# Fitting an antibody Fv to SUMO

The surface this antibody covers is one face of the small ubiquitin-related modifier, SUMO. It consists of a few beta strands and the loops around them, with acidic side chains toward one side and arginines toward the other.

The target sequence: MSEEKPKEGVKTENDHINLKVAGQDGSVVQFKIKRHTPLSKLMKAYCERQGLSMRQIRFRFDGQPISETDTPAQLEMEDEDTIDVFQQQTGGVRGGQLPLGCSP

The starting Fv: VH: QVQLVQSGAEVKKPGASVKVSCKASGYTVTYFQINWVRQAPGQGLEWMGWITFYKGRKNYAQKVQGRVTMTADTSTSTAYMDLRSLRSDDTAVYYCARGNISARVKVPRGMDVWGQGTTVTVSS VL: DIVMTQTPLSLSVTPGQPASISCKSSQSLLLSSGVNELYWYLQKPGQPPQLLIYEGSNRVSGVPDRFSGSGSGTDFTLKISRVEAEDVGIYYCMQMYSRQYTFGQGTKVEIK

Structure prediction before any mutation:
């Protein structure tokens, strides 16, 4: 009668991390990502959901820019950590593009 | 009123350690890092590292790696810098300075608020 | 480490005249987003440093508009259009591009 249950539990929760992405407008978007997946996937998904261009915004963790090849594991991110999103500033002579979210 | 208040002056002998405190008030500390910056007499500014109140994450300057420990206590809003194996060339004014790391507060990046400084003198 | 080189190291300015301080970095401070991770500080006599300019060219609230930051990549300039007595002190550039933050040597500005 006793069914042999898998001895090795599914480790999906240990492989995944919940991350918050916080914008300057006060918005917070949550993502679930594997710890060894490049954060570029999260950054692309965020931009698609928000209708933003990667060139218009910056992603930072603990104040430091995130490289597209960085993973949550490499940056030692923990569950419920926050990635901060900043709009491009217009203070330079960089072609004159306004950050997404600038007042018209 | 946003403020960083540091502990008082210290006189130490070579080989000793010093622990400087930096008490923050007037803002939500978990959105900021605390940087430590020192200035030897007549010299320029030298960055020593930073610590976050959120989860106590640290980043030390290479020059002091292995001799410095930074800690932060969110319940008292106080950051600490412990420098060990002191040498005479560690004589300096030690500043703490906050740095915004969060998009959720409208404060520029950079070290926008500084403590008053703590003079540490290392002499035999 | 990114080396930050300021020139001149000292300058003496007649009140009301302009001043210009150069800061050169050993590598580009320009992020792919178009932001420069370059910061300017003033340390007045007997005081802690204060932030003047963030991200290359942005004035901190309350900083007079006679201060302007410009430049990109490796070459940056702080200009004071008309130096006043309260502008006396040591000016530092700083980079936060790398995880190892570094300051320039400082430029002492004084009134002659």

Heavy- and light-chain residues carry the prefixes H: and L:, and target residues have none. Numbering is sequential along each chain and follows no antibody scheme. Every structure here is modelled, and each effect on binding is a computed judgment of the predicted interface, never a measurement.

Trial 1. L:E55D + L:S57P alters CDR-L2, where L:E55 forms a salt bridge with R58 and L:S57 has no lasting contact with the target. The complex is predicted to be about as tight as with the starting design, which stays in place. The shorter aspartate still reaches R58, and the proline makes no steady contact. A few contacts shuffle elsewhere, but keeping the charge pair is probably what matters.

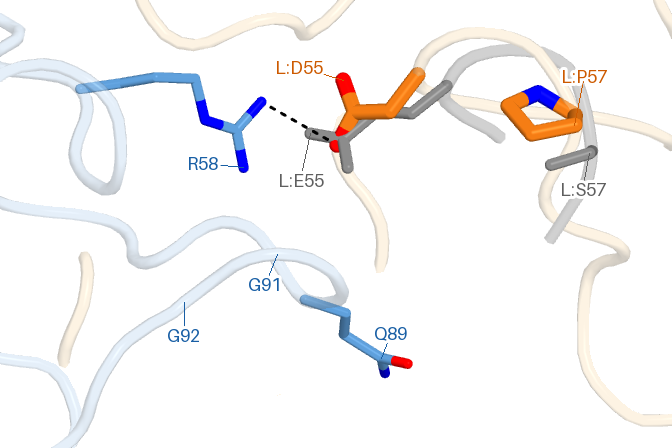
L:E55D + L:S57P with target residues R58, Q89, G91 and G92; in the close-ups, old side chains are gray, new ones orange and target residues blue. In every panel, a dashed line is a polar contact in that particular model; the text counts only contacts that most of the models share.

Trial 2. H:I101P + L:L30R replaces a CDR-H3 isoleucine that lies against D62 and G63, and a CDR-L1 leucine with no steady contact. Predicted recognition of the target is poorer than in the starting design, so both are dropped. The proline touches D62 but loses G63, and the arginine finds no partner. H:Q33 gains a hydrogen bond to the D62 backbone, while the L:E55 salt bridge to R58 disappears. Proline may distort the loop, though either substitution could be responsible.

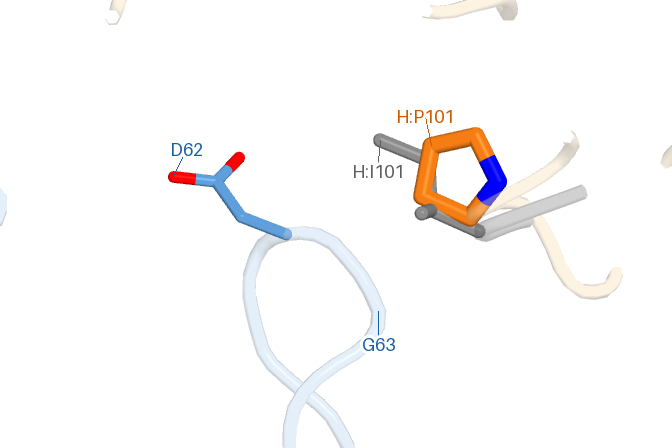
H:I101P beside D62 and G63.

Trial 3. H:R57I + H:I101T changes that isoleucine again, along with a CDR-H2 arginine that rests against F61 and D62 and forms salt bridges with D62 and D81. This variant is expected to bind far less tightly than the starting design and is discarded. The model cannot place it on the target with any certainty. Isoleucine has no way to pair with two carboxylates, which makes H:R57I the natural suspect, but this trial cannot separate the two changes.

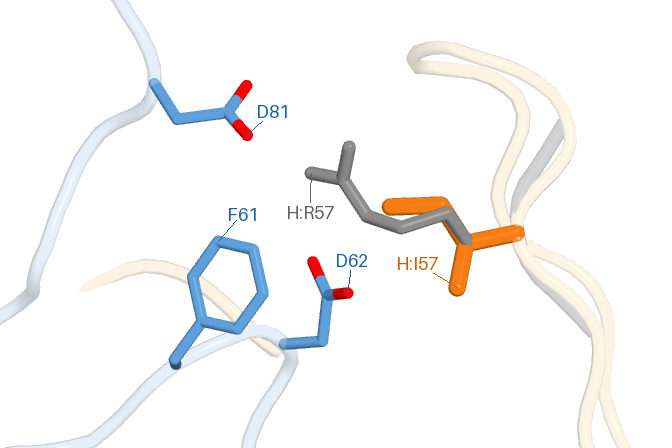
H:R57I with F61, D62 and D81, the variant laid onto the earlier design's pose.

Trial 4. H:A103D changes a CDR-H3 alanine that nestles against Q24, D84 and F86 and hydrogen-bonds to D84 through its backbone. My guess from the modelling is that it weakens binding greatly, and the alanine stays. No reliable binding arrangement emerges. A carboxylate here would be crowded against D84, so repulsion in a tight space is a plausible cause.

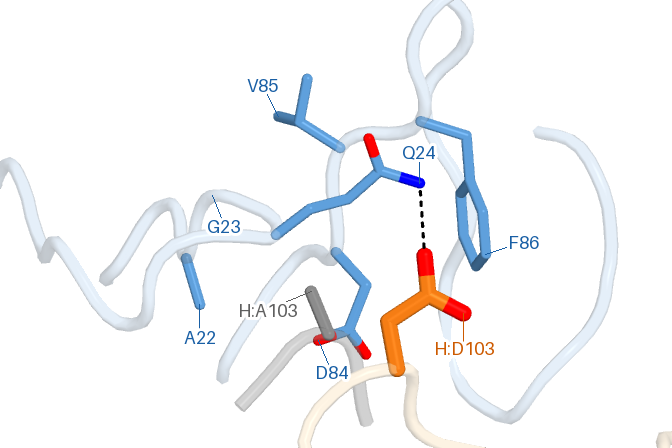
H:A103D among A22, G23, Q24, D84, V85 and F86.

Trial 5. H:Y54K replaces a CDR-H2 tyrosine that only grazes E80 and D81. The modelled complex is likely tighter than with the starting design, and this becomes the best design so far. The contacts do not explain the gain: the lysine has no steady partner, and H:K55 loses a hydrogen bond to the D79 backbone. Extra positive charge near the acidic run from E78 to D81 may help at a distance.

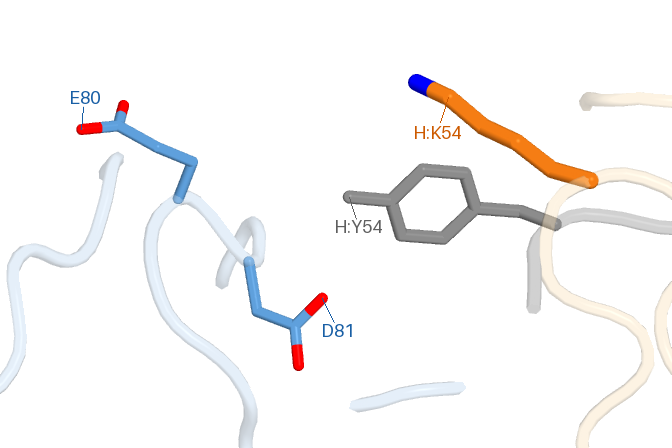
H:Y54K near E80 and D81.

Trial 6. L:Y101R changes a CDR-L3 tyrosine that both leans on Q64 and hydrogen-bonds to it. Computed recognition is poorer than in the best design so far, so the tyrosine remains. Arginine keeps the hydrogen bond but not the close packing. Q64 offers no negative charge in return, and a second arginine near L:R99 may be unwelcome.

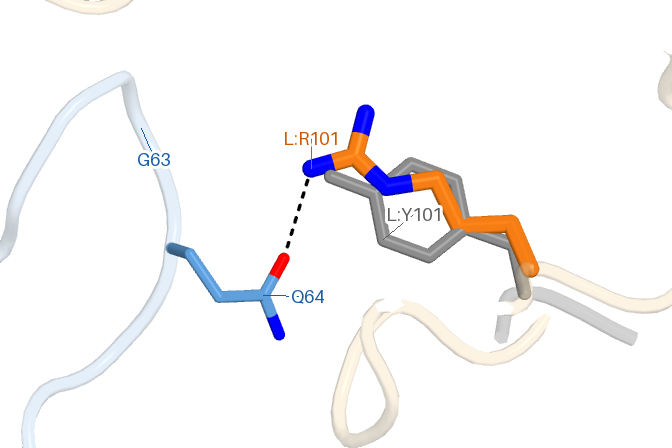
L:Y101R with G63 and Q64.

Trial 7. H:R57Y changes only the arginine that lies over F61 and bridges D62 and D81. By the prediction, this variant should bind far less tightly than the best design so far, and it is set aside. As in trial 3, no dependable pose is found. Tyrosine offers bulk and a hydrogen-bond donor but no charge, so the two results together suggest that the salt bridges anchor the heavy chain.

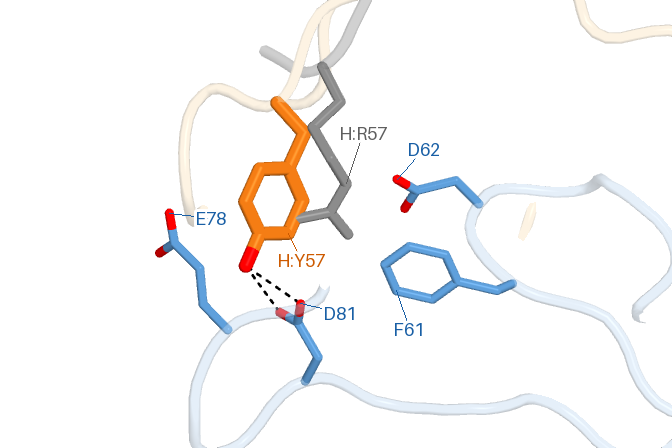
H:R57Y with F61, D62, E78 and D81.

Trial 8. L:Y101Q returns to the tyrosine that contacts and hydrogen-bonds to Q64. My reading of the prediction is that binding is essentially unchanged, and the substitution is not carried forward. Glutamine only brushes Q64, so the tyrosine's contacts appear dispensable. The setback in trial 6 therefore probably reflects arginine's charge or length more than the missing ring.

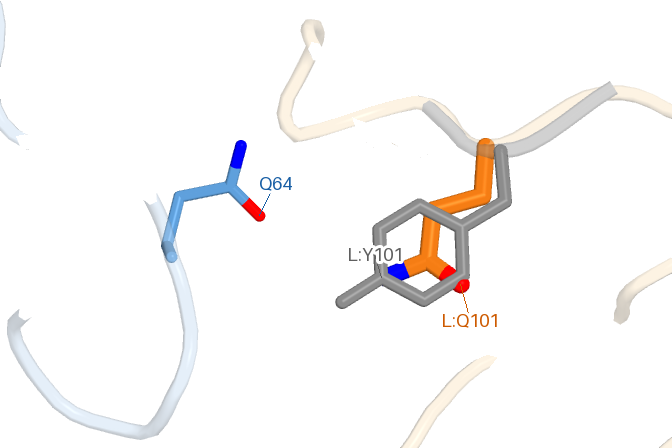
L:Y101Q next to Q64.

Trial 9. L:M96Y + L:Y97N changes two CDR-L3 neighbors, the methionine lightly touching Q64 and P65 and the tyrosine just reaching P65. The predicted complex is likely looser than with the best design so far, and neither is kept. Both new residues make only glancing contact with Q64 and P65, as the new tyrosine also does with R60. These contacts explain little; the original pair may help to shape the loop.

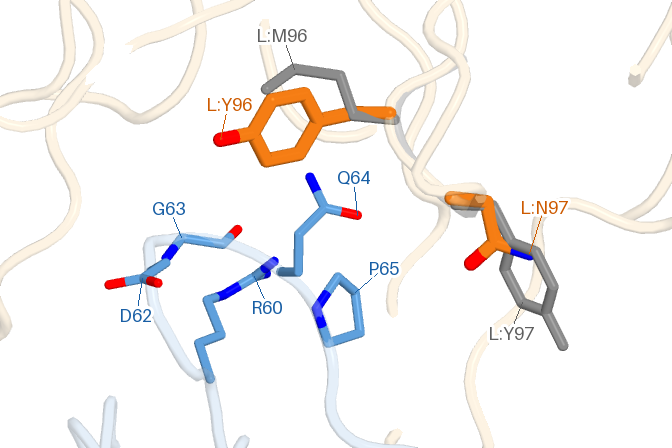
L:M96Y + L:Y97N with R60, D62, G63, Q64 and P65.

Trial 10. H:A103K + L:M96V replaces the alanine tucked against Q24, D84 and F86, and the methionine at the edge of Q64 and P65. Modelled recognition is far poorer than in the best design so far, so the pair is dropped. The antibody adopts a different pose, in which the lysine forms a salt bridge with D79 and the valine skims K20. The valine's share is unknown. Still, with trial 4, this hints that H:103 has no room for a larger, charged side chain of either sign.

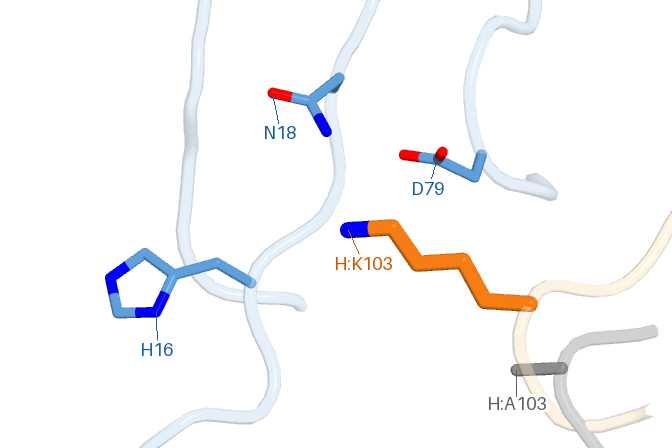
H:A103K with H16, N18 and D79, the old binder laid onto the new pose.

Trial 11. L:R99F changes a CDR-L3 arginine that lies alongside Q64. The variant is predicted to bind far less tightly than the best design so far, and the arginine stays. Phenylalanine touches both Q64 and P65, but the pose shifts. The heavy chain picks up contacts with A22, Q24 and D62, while H:W50 leaves D62, H:R109 loses packing against G63 and L:E37 leaves P65. A rigid, nonpolar ring seems to fit this polar spot only by unseating the rest of the interface.

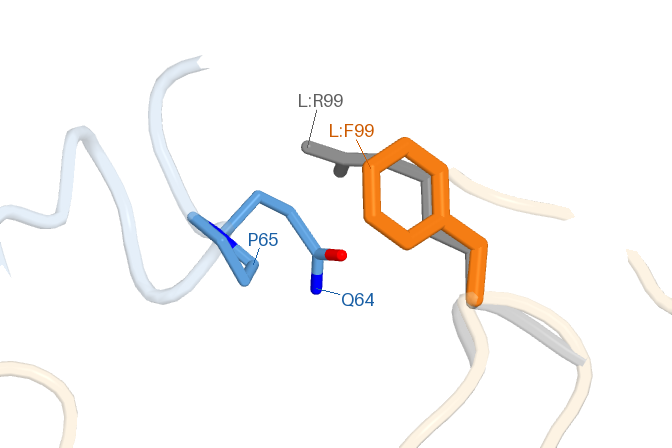
L:R99F with Q64 and P65, the old binder laid onto the new pose.

Trial 12. H:I101T, this time alone, replaces the isoleucine resting on D62 and G63. Going by the model, my guess is that binding stays about the same, and the best design so far stands. Threonine, also beta-branched, keeps both contacts, so shape may count for more here than hydrophobicity. This points more firmly to H:R57I as the cause of the loss in trial 3.

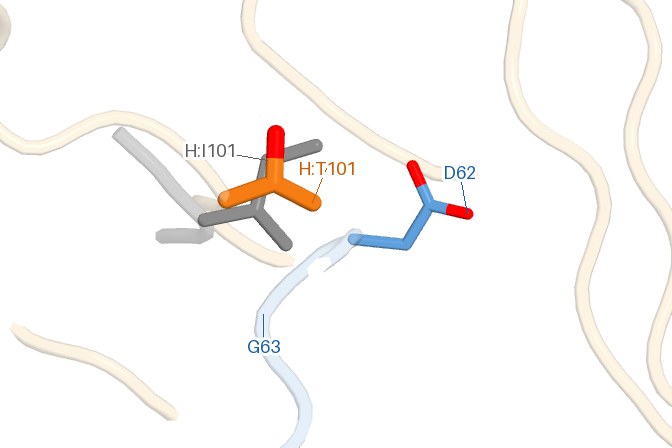
H:I101T against D62 and G63.

Trial 13. H:A103S + H:R109P changes two CDR-H3 residues. The alanine sits against Q24, D84 and F86, while the arginine hydrogen-bonds to the G63 backbone and presses on G63 and the like-charged R60. The computed complex is likely tighter than with the best design so far, and both substitutions are carried forward. Serine keeps the alanine's contacts and adds hydrogen bonds to D84 and the A22 backbone. Proline only grazes R60, giving up the bond to G63 but removing the clash of charges. Either change could account for the gain.

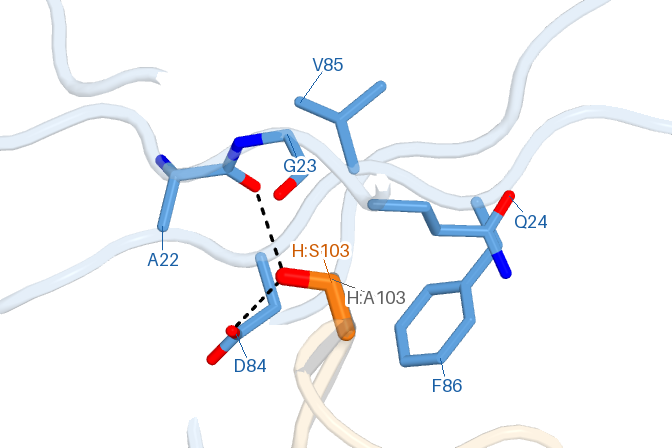
H:A103S among A22, G23, Q24, D84, V85 and F86.

Trial 14. H:S103A + L:E55D removes the hydroxyl that bonds to A22 and D84, and shortens a glutamate that now pairs with both R58 and R60. Predicted recognition is about equal to that of the best design so far, which keeps its serine and glutamate. Alanine retains the backbone hydrogen bond to D84. Aspartate pairs only with R58, as L:E37 now does too. The serine's extra bonds seem optional, which suggests that H:R109P mattered more in trial 13, although it is never tried alone.

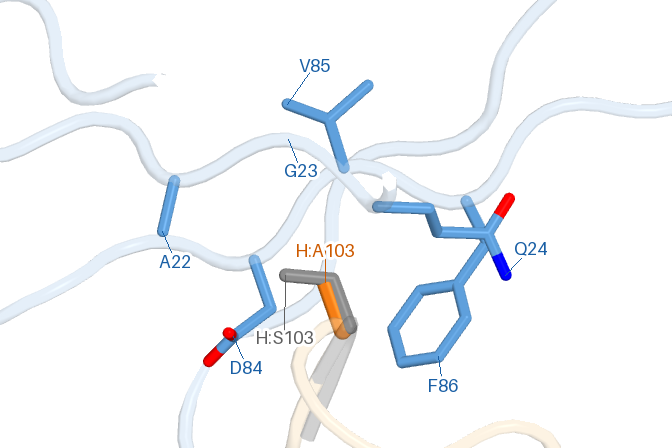
H:S103A among A22, G23, Q24, D84, V85 and F86.

Trial 15. H:Q33R + H:I101T changes a CDR-H1 glutamine that hydrogen-bonds to the D62 backbone, and the isoleucine over D62 and G63. This variant should, on the model's evidence, bind more tightly than the best design so far, and it takes over. Arginine keeps the hydrogen bond and extends to G63, threonine preserves the isoleucine's contacts, and L:Y101 settles against Q64. Since H:I101T made little difference in an earlier design, the arginine is the likelier contributor, perhaps through longer reach and positive charge near D62.

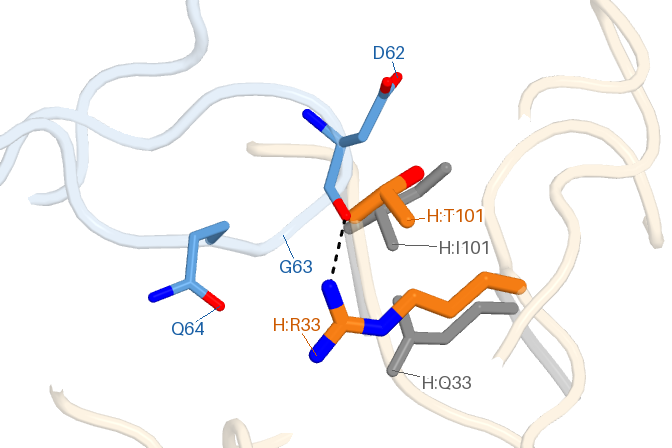
H:Q33R + H:I101T with D62, G63 and Q64.

Trial 16. L:V60F changes a CDR-L2 valine that makes no lasting contact with the target. My guess, based on the computed interface, is that it leaves binding about where it was, and the valine is retained. Phenylalanine makes no steady contact either, so the position is probably too remote for added bulk to matter.

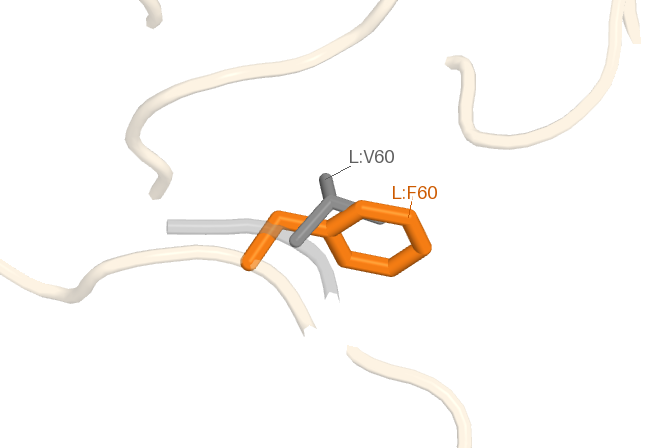
L:V60F, with no target residue close enough to be drawn.

The best design overall comes from trial 15 and carries H:Q33R + H:Y54K + H:I101T + H:A103S + H:R109P, with the light chain unchanged. Its interface is modelled with confidence, and it is predicted to bind far better than the starting design.

The final sequence: VH: QVQLVQSGAEVKKPGASVKVSCKASGYTVTYFRINWVRQAPGQGLEWMGWITFKKGRKNYAQKVQGRVTMTADTSTSTAYMDLRSLRSDDTAVYYCARGNTSSRVKVPPGMDVWGQGTTVTVSS VL: DIVMTQTPLSLSVTPGQPASISCKSSQSLLLSSGVNELYWYLQKPGQPPQLLIYEGSNRVSGVPDRFSGSGSGTDFTLKISRVEAEDVGIYYCMQMYSRQYTFGQGTKVEIK

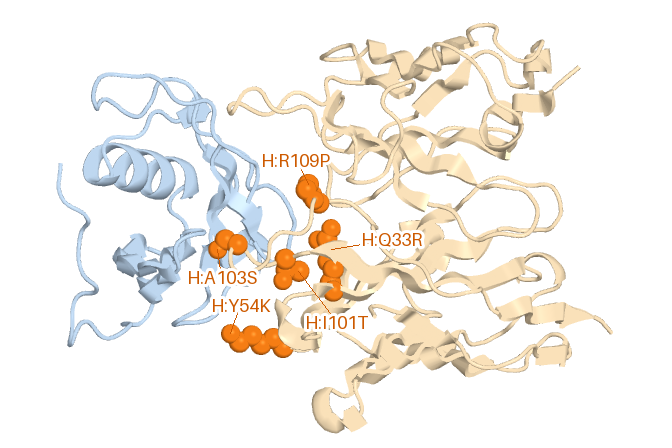
The whole final complex, with the target in pale blue, the binder in pale orange and the side chains that differ from the start as orange spheres.

For this target, the predictions favor a binder that matches charge on both sides of the D62 to P65 loop. The acidic side wants positive residues: above all H:R57 for D62 and D81, along with H:K55 for E78 and D81 and H:K54 nearby. The basic side, R58 and R60, is met by L:E37 and L:E55, where aspartate also serves. The favored design has proline at H:109, leaving no positive charge there to face R60.

The loop itself is held by H:R33, H:W50 and a beta-branched isoleucine or threonine at H:101. Around Q64, the predictions favor keeping L:M96, L:Y97 and L:R99, with a neutral tyrosine or glutamine at L:101. The niche formed by Q24, D84 and F86 wants a small alanine or serine at H:103, its backbone bonded to D84. The changes to avoid are an uncharged residue at H:57, a charged one at H:103, phenylalanine at L:99, arginine at L:101 and possibly proline at H:101.